Antibody Fv variants against a DUF3892 domain-containing protein

A methionine at the very start of the target chain lies where the antibody's heavy and light chains meet. The target is a DUF3892 domain-containing protein from Pseudomonadota, and the binder is an Fv that covers this methionine and a surface made mostly of strands and loops. All structures and binding effects described here come from computational prediction, and none from a laboratory measurement.

Target sequence: MADFGITAVRYNSSKTHIDYVQVRQDLPDAFGPPRTVSRAFVADLIRMGKASFQTWTMNTSTNKWNVGAHVHVIDGEYLTTDRNSTKRDNLGNLPQF

Starting design: VH: QVQLVQSGAEVKKPGASVKVSCKGSGYTFTSYYLHWVRQAPGQRLEWIGEIDPSNGYTKYNQKFKGRVTLTVDISASTAYMELSSLRSEDTAVYYCARSSGNYENSFDIWGQGTLVTVSS VL: DVVMTQSPLSLPVTPGEPASISCRSSQSLDKKGRDPQVNWYLQKPGQSPQLLIYGVSNRASGVPDRFSGSGSGTDFTLKISRVEAEDVGVYYCMQVFRKQYTFGQGTKVEIK

Structure prediction before any mutation:
């Protein structure tokens, strides 16, 4: 039960890391609008213990969100959902924007 | 093998506090959220709260907010649940549980449970 | 708050026959624009709970295919296609909605 869902990623031009993520707030009765946020700022919030994030994917059969894995920080400022890998900026198969 | 091993049974008087430990082994402790759940005799399971061991992030069931504190000792791969101002209705078996790697809102590994008895 | 209500609370079964356990929520779990998050746990006698089904219909690792989950809205079901003696215990549904985890009362399954 995270505070935010990450719904999409934007890589840098060389595709070596994520520059931005698209997030939505998990509100009591709705999901917030999509917001574009720096990857590093998300990492700051997680590292400080101030907010929690999960990946969200769209179920195209139901047109509803599936909740995925919790997002963790690796190497100080990069994001991952892979609990057993050191790979930076690995949020699975989220759409790009 | 992945395990959660909890501290032993406790007997407490009303108004006291209890601190239950939960030691994780066989996996990377900081990579999974831990949850606490209790079951009073004849009652349903009741979620108490969750903690991210990597950064100390917590979320509590509002019923327990103000009386429960979840903490971790990363170097010992151990989580703690402290419940204060104990009442007789806090008599229950207390479980720690790990979030599932396949679906973070489910609990795939559970501790053996810790009986806490509150009596005068 | 969401209340989860299980039916029946006690379910005597004959080995080899099917069994069905219902769990009903006090409000729709589809309402937030999220697929329902309903899990099923089995607590065998003298053991801790174990995960059977997550996300309404997905079997947890190592769970036999005789277990299946289904449902939407307010109504969710766990089915056992052929009950075995090892399936005895208390079955709990759990929901995740509005940042809370809520369990049903449990259904005690026992051999008659």
């Amino acid at each position: 039960m995270a505070d935010f869902g990450i719904t999409a990623v934007r890589y840098n031009s060389s595709k070596t890391h994520i520059d931005y993520v698209q997030v939505r707030q998990d509100l009591p009765d709705a999901f917030g609008p999509p917001r574009t946020v720096s990857r590093a700022f998300v990492a700051d919030l997680i590292r400080m213990g101030k907010a929690s994030f999960q990946t969200w994917t769209m179920n195209t059969s139901t047109n509803k969100w599936n909740v995925g894995a919790h997002v963790h920080v690796i190497d100080g400022e990069y994001l991952t959902t892979d609990r057993n890998s050191t790979k930076r900026d690995n949020l699975g198969n989220l759409p790009q924007f | 093998q992945v395990q959660l091993v909890q501290s032993g049974a406790e007997v407490k008087k009303p108004g006291a506090s209890v601190k239950v430990s939960c030691k994780g082994s066989g996996y990377t402790f900081t990579s999974y959220y831990l949850h606490w759940v209790r079951q009073a005799p004849g009652q349903r399971l009741e979620w108490i709260g969750e903690i991210d061991p990597s950064n100390g992030y917590t979320k509590y069931n509002q019923k327990f907010k103000g009386r429960v504190t979840l903490t971790v000792d990363i170097s010992a791969s151990t989580a703690y649940m402290e419940l204060s101002s104990l009442r007789s209705e806090d008599t229950a078996v207390y479980y720690c549980a790990r979030s599932s790697g396949n679906y973070e809102n489910s609990f795939d590994i559970w501790g053996q449970g810790t009986l806490v008895t509150v009596s005068s | 708050d969401v209340v989860m209500t299980q039916s029946p609370l006690s379910l005597p079964v004959t080995p080899g026959e099917p069994a069905s356990i219902s769990c009903r929520s006090s409000q729709s779990l589809d309402k937030k624009g999220r697929d329902p998050q309903v899990n099923w746990y089995l607590q065998k006698p003298g053991q801790s709970p174990q995960l059977l089904i997550y996300g309404v219909s997905n079997r947890a690792s190592g769970v036999p295919d005789r277990f299946s989950g289904s449902g939407s809205g307010t109504d969710f079901t766990l089915k056992i296609s052929r009950v075995e003696a090892e399936d005895v215990g208390v079955y709990y549904c759990m929901q995740v909605f509005r940042k809370q985890y809520t369990f049903g009362q449990g259904t005690k399954v026992e051999i008659k």

Residues are numbered sequentially along each chain, without an antibody numbering scheme. Each trial is built on and compared with the current lead, which is initially the starting design.

In trial 1, the heavy-chain Ser99Glu variant should, by prediction, bind the target more tightly than the current lead. The serine, in CDR-H3, has no stable target contact, whereas the longer glutamate hydrogen-bonds to target His70. Heavy-chain Glu104 also gains contact with target Gly68 and a bond to the Ala69 backbone. The added reach plausibly helps seat the loop, and the edit is carried forward.

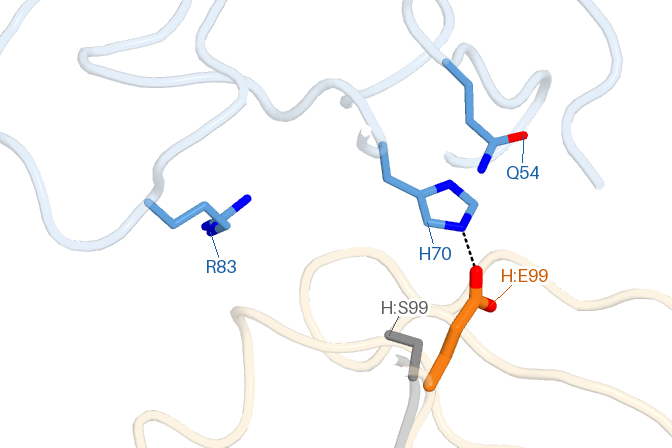
Heavy-chain Ser99Glu near target Gln54, His70 and Arg83, with the old side chain gray, the new one orange and target residues blue. These views use one predicted model apiece and draw its polar contacts as dashes; the text goes by what most predictions agree on, which may be fewer bonds.

In trial 2, the modelled affinity of heavy-chain Glu104Ser + light-chain Arg98Asn probably rises above that of the current lead. The small serine lies against target Val67 and Gly68, bonding to the backbone of Val67 instead of Ala69. The asparagine, in CDR-L3, trades a salt bridge with target Asp29 for a hydrogen bond to the Pro28 backbone. Short polar groups may suit these backbone stretches, though the two effects are not separated. Both edits are kept.

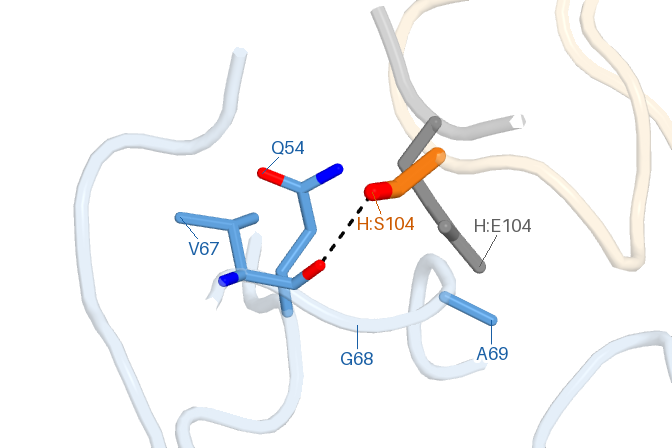
Heavy-chain Glu104Ser with target Gln54, Val67, Gly68 and Ala69.

For this binder, heavy-chain Ser31Asp + light-chain Gln37Arg, trial 3, is predicted to hinder binding. Heavy-chain Ser31 has no persistent contact in the current lead, and the aspartate rests against target Arg83. The new arginine keeps glutamine's contact with target Val67, reaches Met1 and bonds to the Val67 backbone, while heavy-chain Ser104 shifts its bond to target Gly68. Competition for Val67 may explain the loss, and neither edit is retained.

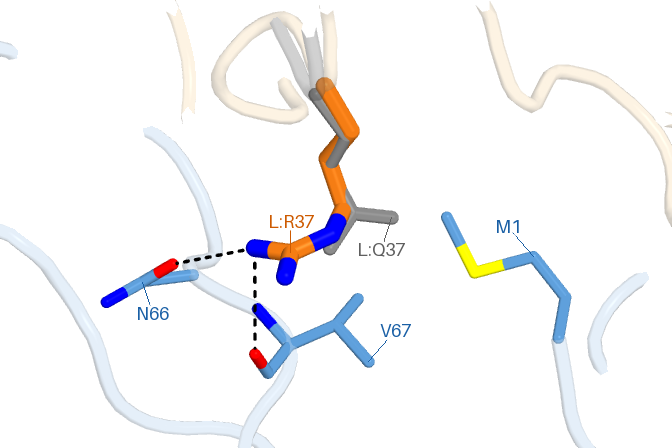
Light-chain Gln37Arg with target Met1, Asn66 and Val67.

After heavy-chain Ser104Gln + Asn105Trp in trial 4, the binder is expected to lose affinity relative to the current lead. Glutamine touches target Gly68 and Ala69 but lacks serine's bond to the Val67 backbone. Tryptophan preserves asparagine's contacts with target Met1 and Gln54 and adds Val67, while light-chain contacts with target Asn59 and Lys64 diminish. The extra bulk in CDR-H3 may displace its neighbours, and the pair is dropped.

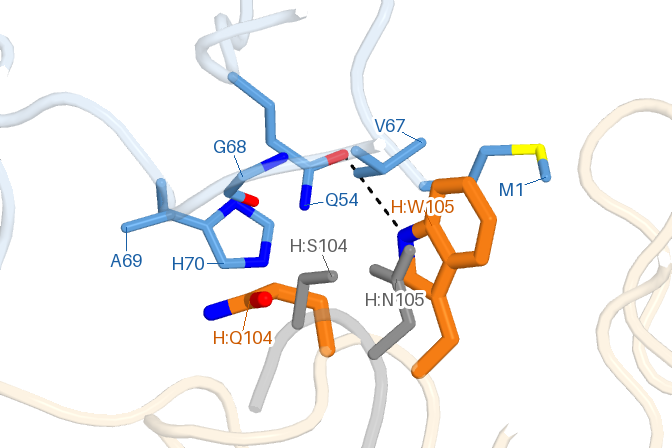
Heavy-chain Ser104Gln + Asn105Trp with target Met1, Gln54 and Val67 through His70.

In trial 5, the heavy-chain Tyr33Asp + light-chain Val96Thr variant is predicted to bind far less tightly than the current lead. The tyrosine lies against target His70 and the valine against target Met1, but their replacements only graze these partners. Packing on target Val67 is also lost elsewhere. Both edits remove nonpolar surface, a likely cause that cannot be assigned to either alone, and both are discarded.

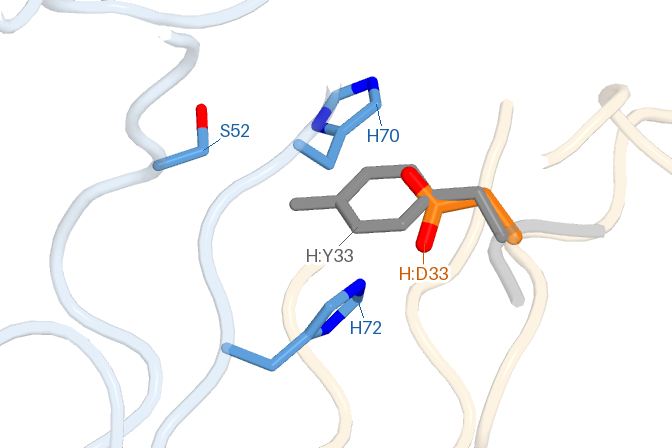
Heavy-chain Tyr33Asp with target Ser52, His70 and His72.

With heavy-chain Asn102Asp + light-chain Asn98Arg in trial 6, computed affinity probably sinks below that of the current lead. The aspartate forms a salt bridge with target Arg83 where asparagine has no lasting contact. The restored arginine recovers its bridge to target Asp29 and still holds Pro28. These added charge pairs do not explain the decline, and the current lead stands.

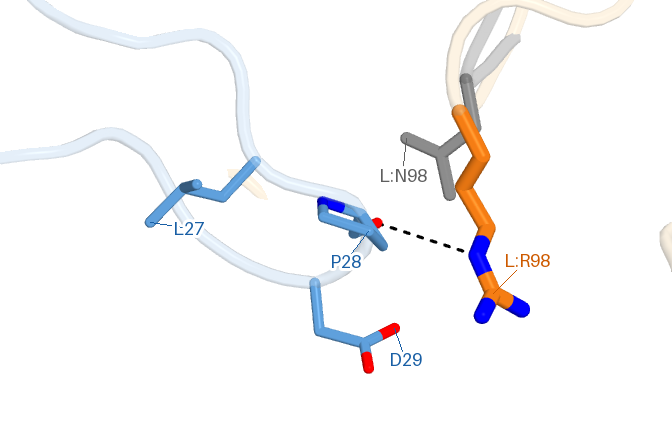
Light-chain Asn98Arg with target Leu27, Pro28 and Asp29.

In trial 7, heavy-chain Asn102Glu is modelled as roughly binding-neutral. The asparagine has no regular partner on the target, and glutamate only brushes target Ala69, while light-chain Asp35 picks up contact with target Asn66. The position appears peripheral, and the edit is not adopted.

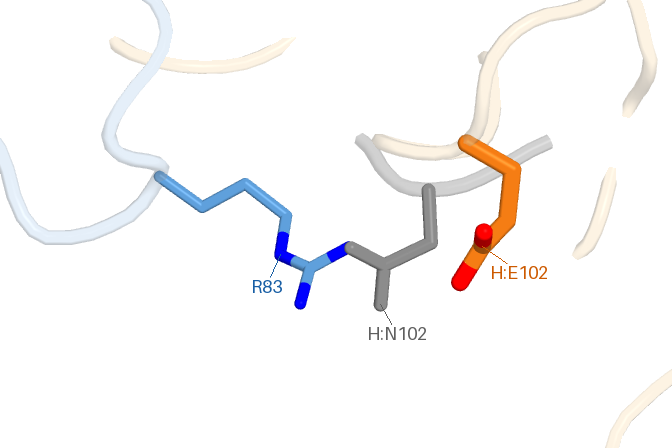
Heavy-chain Asn102Glu with target Arg83.

After heavy-chain Tyr57Asp in trial 8, the binder shows a large predicted loss in affinity relative to the current lead. This CDR-H2 tyrosine covers target Gly49 through Ser52 and hydrogen-bonds to Asp3, whereas aspartate scarcely reaches Gly49. Heavy-chain Asn105 also loses its bond to target Gln54. Lost packing and a negative charge near target Asp3 probably both contribute, so tyrosine stays.

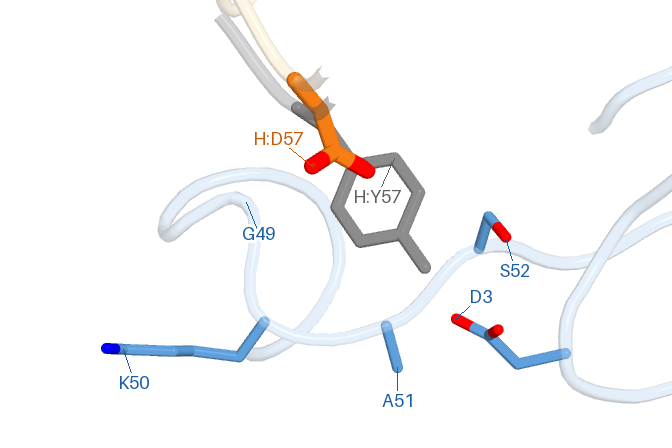
Heavy-chain Tyr57Asp with target Asp3 and Gly49 through Ser52.

The heavy-chain Tyr57Lys + Asn102Ser variant of trial 9 should, as modelled, bind less tightly than the current lead. Lysine replaces tyrosine's hydrogen bond to target Asp3 with a salt bridge and still touches Gly49 and Ala51, but leaves Lys50 and Ser52. The serine, like the asparagine before it, has no stable contact. A complementary charge seems insufficient to replace the ring's packing, although the lysine is not tested alone. Neither edit is kept.

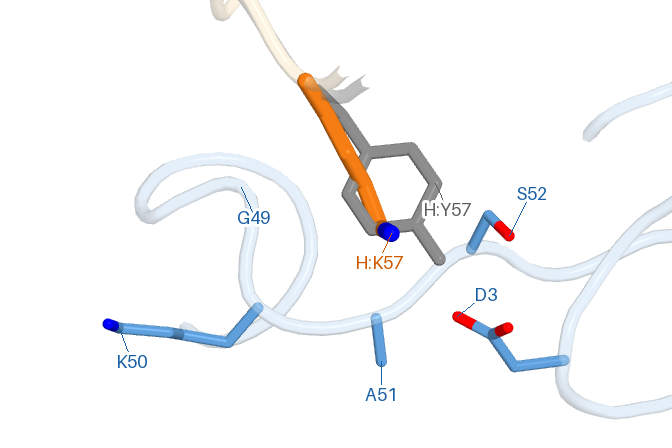
Heavy-chain Tyr57Lys with target Asp3 and Gly49 through Ser52.

In trial 10, the predicted affinity of heavy-chain Ser54Gln + light-chain Lys99His probably exceeds that of the current lead. Glutamine reaches the backbone of target Val73 from a position where serine makes no consistent contact. Histidine keeps lysine's contact with target Met1 and its bond to the Asp26 backbone, adding a Met1 backbone bond and packing against Asp26. Either new backbone bond could contribute, and both edits are carried forward.

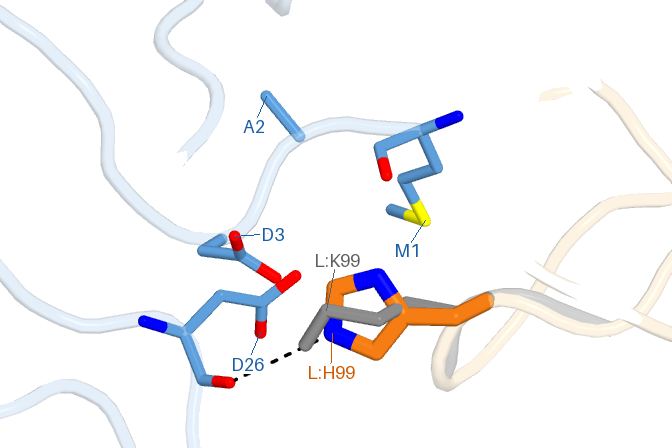
Light-chain Lys99His with target Met1, Ala2, Asp3 and Asp26.

For this binder, light-chain Tyr101Arg, trial 11, is computed to hinder binding. Tyrosine hydrogen-bonds to the backbone of target Met1, which arginine hardly contacts, and heavy-chain Glu50 loses its own bond to that backbone. A flexible cation probably fits poorly beside the target's amino terminus, which can itself be positively charged. The tyrosine is retained.

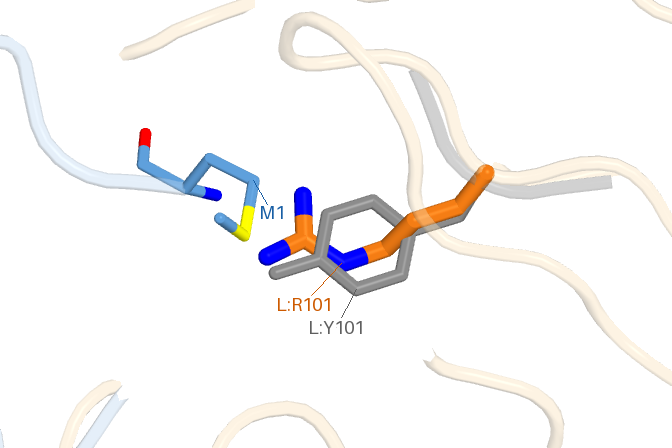
Light-chain Tyr101Arg with target Met1.

After heavy-chain Tyr32Glu + Asn105Phe in trial 12, a large loss in affinity relative to the current lead is expected. Glutamate gives up tyrosine's packing against target Arg83 and finds no substitute. Phenylalanine touches target Met1, Gln54 and Val67 but cannot reproduce asparagine's hydrogen bond to Gln54, and heavy-chain Ser104 no longer rests on target Val67. Either edit could account for the decline, and both are set aside.

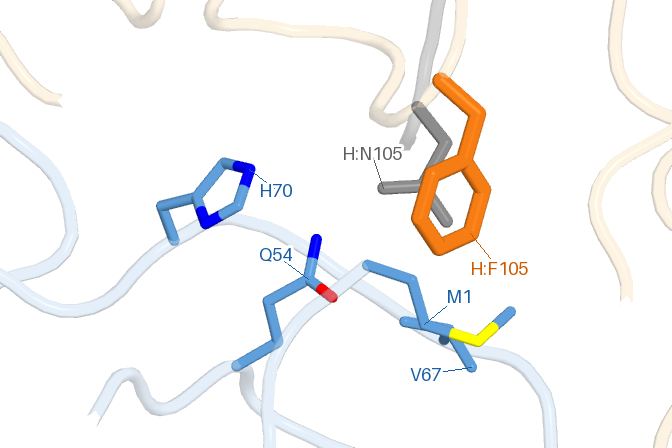
Heavy-chain Asn105Phe with target Met1, Gln54, Val67 and His70.

In trial 13, the heavy-chain Lys59Val + light-chain Asp30Tyr variant is expected to bind far less tightly than the current lead. Valine loses lysine's salt bridge with target Asp3 and its bond to the Met1 backbone. Tyrosine only skims target Lys64, with which the aspartate forms a salt bridge. Removing charge pairs on both antibody chains is the likely cost, and the current lead is unchanged.

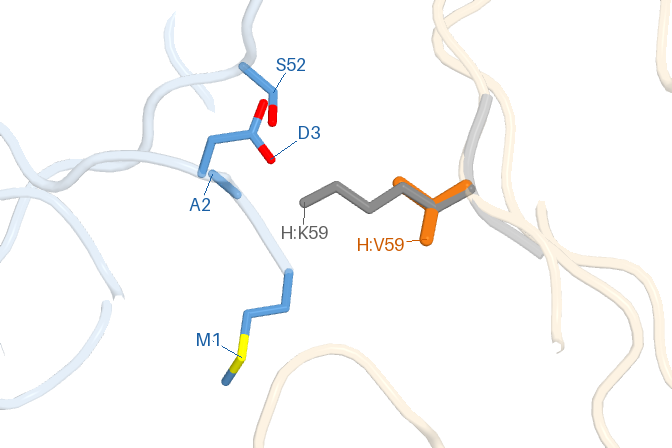
Heavy-chain Lys59Val with target Met1, Ala2, Asp3 and Ser52.

With heavy-chain Tyr57Leu + light-chain Arg34Leu in trial 14, modelled affinity probably stays level with the current lead. The heavy-chain leucine loses target Asp3 and Lys50 but still covers Gly49, Ala51 and Ser52. The light-chain leucine gives up target Met1 and the Asp26 salt bridge, keeps Phe31 and Val67, and adds Trp65. Nonpolar packing may suffice at both positions, or one edit may offset the other. The pair is not adopted.

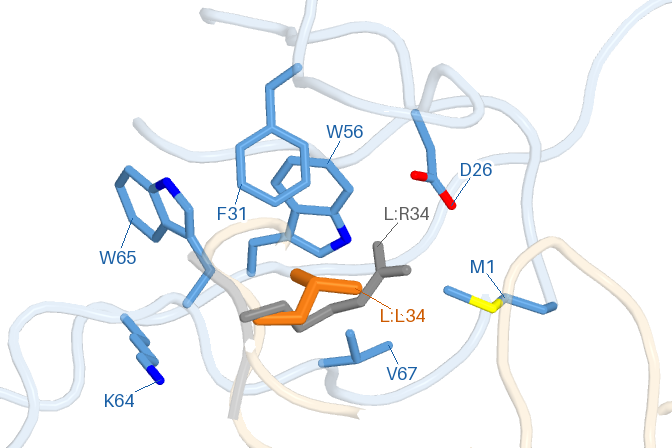
Light-chain Arg34Leu with target residues including Asp26, Phe31, Trp65 and Val67.

In trial 15, light-chain Lys32Ser + Val96Met is predicted to hinder binding. The CDR-L1 lysine forms a salt bridge with target Asp26, bonds to the Leu27 backbone and runs along Pro28 through Phe31, while serine merely grazes Phe31. Methionine touches target Met1 as valine does. Light-chain Lys31 takes over the lost polar contacts, but apparently does not fully compensate for the combined change. Both edits are dropped.

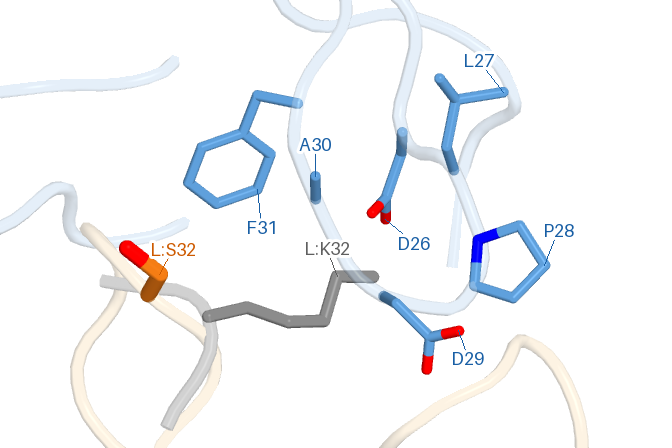
Light-chain Lys32Ser with target Asp26 through Phe31.

After heavy-chain Asn55Met + light-chain Gly33Leu in trial 16, the binder shows a large computed loss in affinity relative to the current lead. Methionine lies against target Ile46 and Arg47, without asparagine's Ile46 backbone bond or Gly49 contact. Leucine preserves glycine's backbone pairing with target Trp65 and adds contact with Phe31. The missing hydrogen bond or strain from replacing a loop glycine could be responsible, and neither edit is kept.

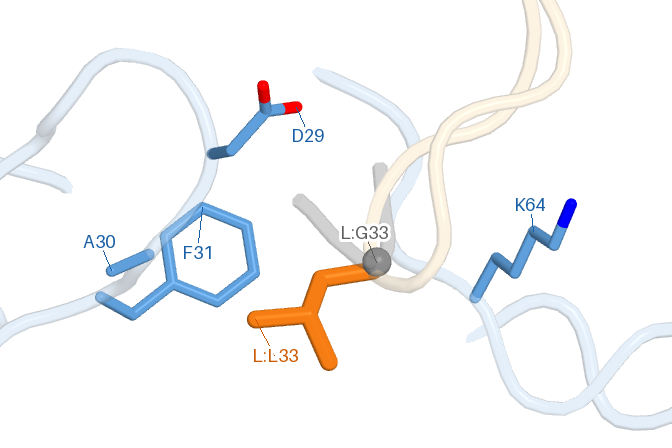
Light-chain Gly33Leu with target Asp29, Ala30, Phe31 and Lys64.

The light-chain Lys32Arg variant of trial 17 should, by prediction, bind less tightly than the current lead. Arginine keeps the bonds to target Asp26 and Leu27 but no longer lies along Asp29 and Ala30. It gains a bond to the target Pro28 backbone as light-chain Asn98 loses its own. Since the charge is unchanged, side-chain shape appears to matter here, and lysine stays.

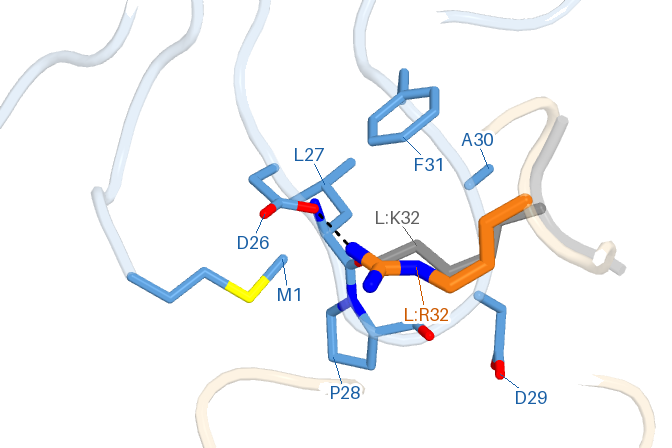
Light-chain Lys32Arg with target Met1 and Asp26 through Phe31.

In trial 18, the computed affinity of heavy-chain Gly101Asp probably falls below that of the current lead. Glycine makes only glancing contact with target Ala69, Thr81 and Arg83, whereas aspartate forms a salt bridge with Arg83. Elsewhere, heavy-chain Tyr57 loses packing against target Asp3. The contacts do not clearly explain the result, though desolvating the charge or restricting the loop may outweigh the bridge. Glycine is retained.

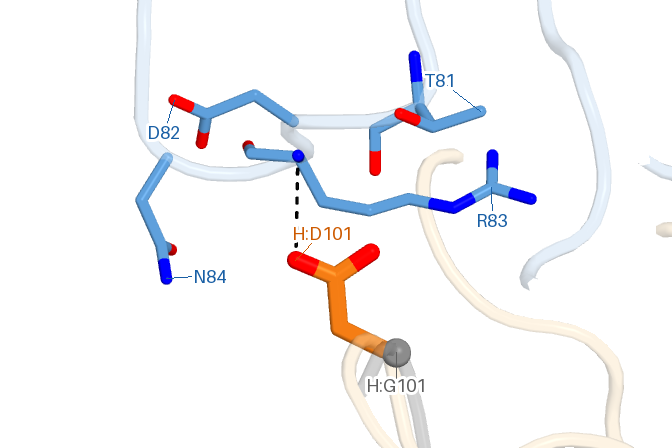
Heavy-chain Gly101Asp with target Thr81 through Asn84.

The best design overall is the variant from trial 10, which carries heavy-chain Ser54Gln + Ser99Glu + Glu104Ser and light-chain Arg98Asn + Lys99His. It is predicted to bind far better than the starting design, and its interface is modelled with confidence.

Final design: VH: QVQLVQSGAEVKKPGASVKVSCKGSGYTFTSYYLHWVRQAPGQRLEWIGEIDPQNGYTKYNQKFKGRVTLTVDISASTAYMELSSLRSEDTAVYYCARESGNYSNSFDIWGQGTLVTVSS VL: DVVMTQSPLSLPVTPGEPASISCRSSQSLDKKGRDPQVNWYLQKPGQSPQLLIYGVSNRASGVPDRFSGSGSGTDFTLKISRVEAEDVGVYYCMQVFNHQYTFGQGTKVEIK

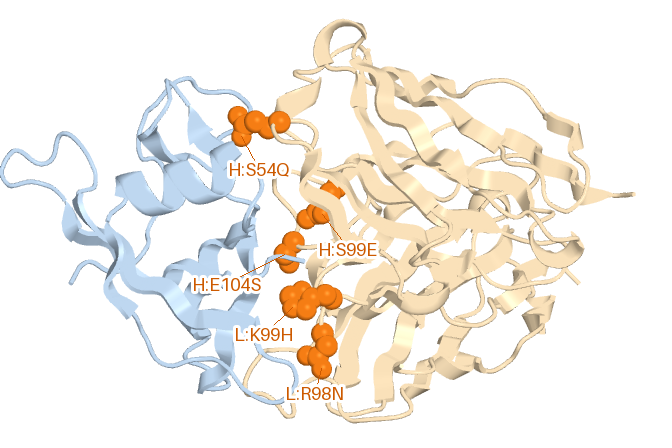
The whole final complex, with the target pale blue, the binder pale orange and side chains that differ from the start as orange spheres.

The predictions favor a binder that surrounds target Met1 and hydrogen-bonds to exposed target backbone. Light-chain His99 and Tyr101 and heavy-chain Glu50 and Lys59 hold the Met1 backbone. Neutral polar side chains serve elsewhere: heavy-chain Gln54, Asn55 and Ser104 bond to target Val73, Ile46 and Val67 respectively, light-chain Asn98 to target Pro28, and heavy-chain Asn105 to the side chain of target Gln54. Heavy-chain Glu99, which reaches target His70, is the only gain isolated by a single edit.

They also favor aromatic rings at heavy-chain positions 32 and 33, against target Arg83 and His70, and tyrosine or possibly leucine at heavy-chain position 57, over target Gly49 through Ser52. The preferred charge pairs join heavy-chain Lys59 to target Asp3, light-chain Asp30 to target Lys64, and light-chain Lys32 to target Asp26. Several of these preferences rest on paired edits.

The predictions argue against replacing interface tyrosines with charged residues, enlarging heavy-chain positions 104 and 105 together, and substituting heavy-chain Gly101 or, less certainly, light-chain Gly33. An added salt bridge is no assurance of improvement, as both variants that form one with target Arg83 are predicted to bind less tightly.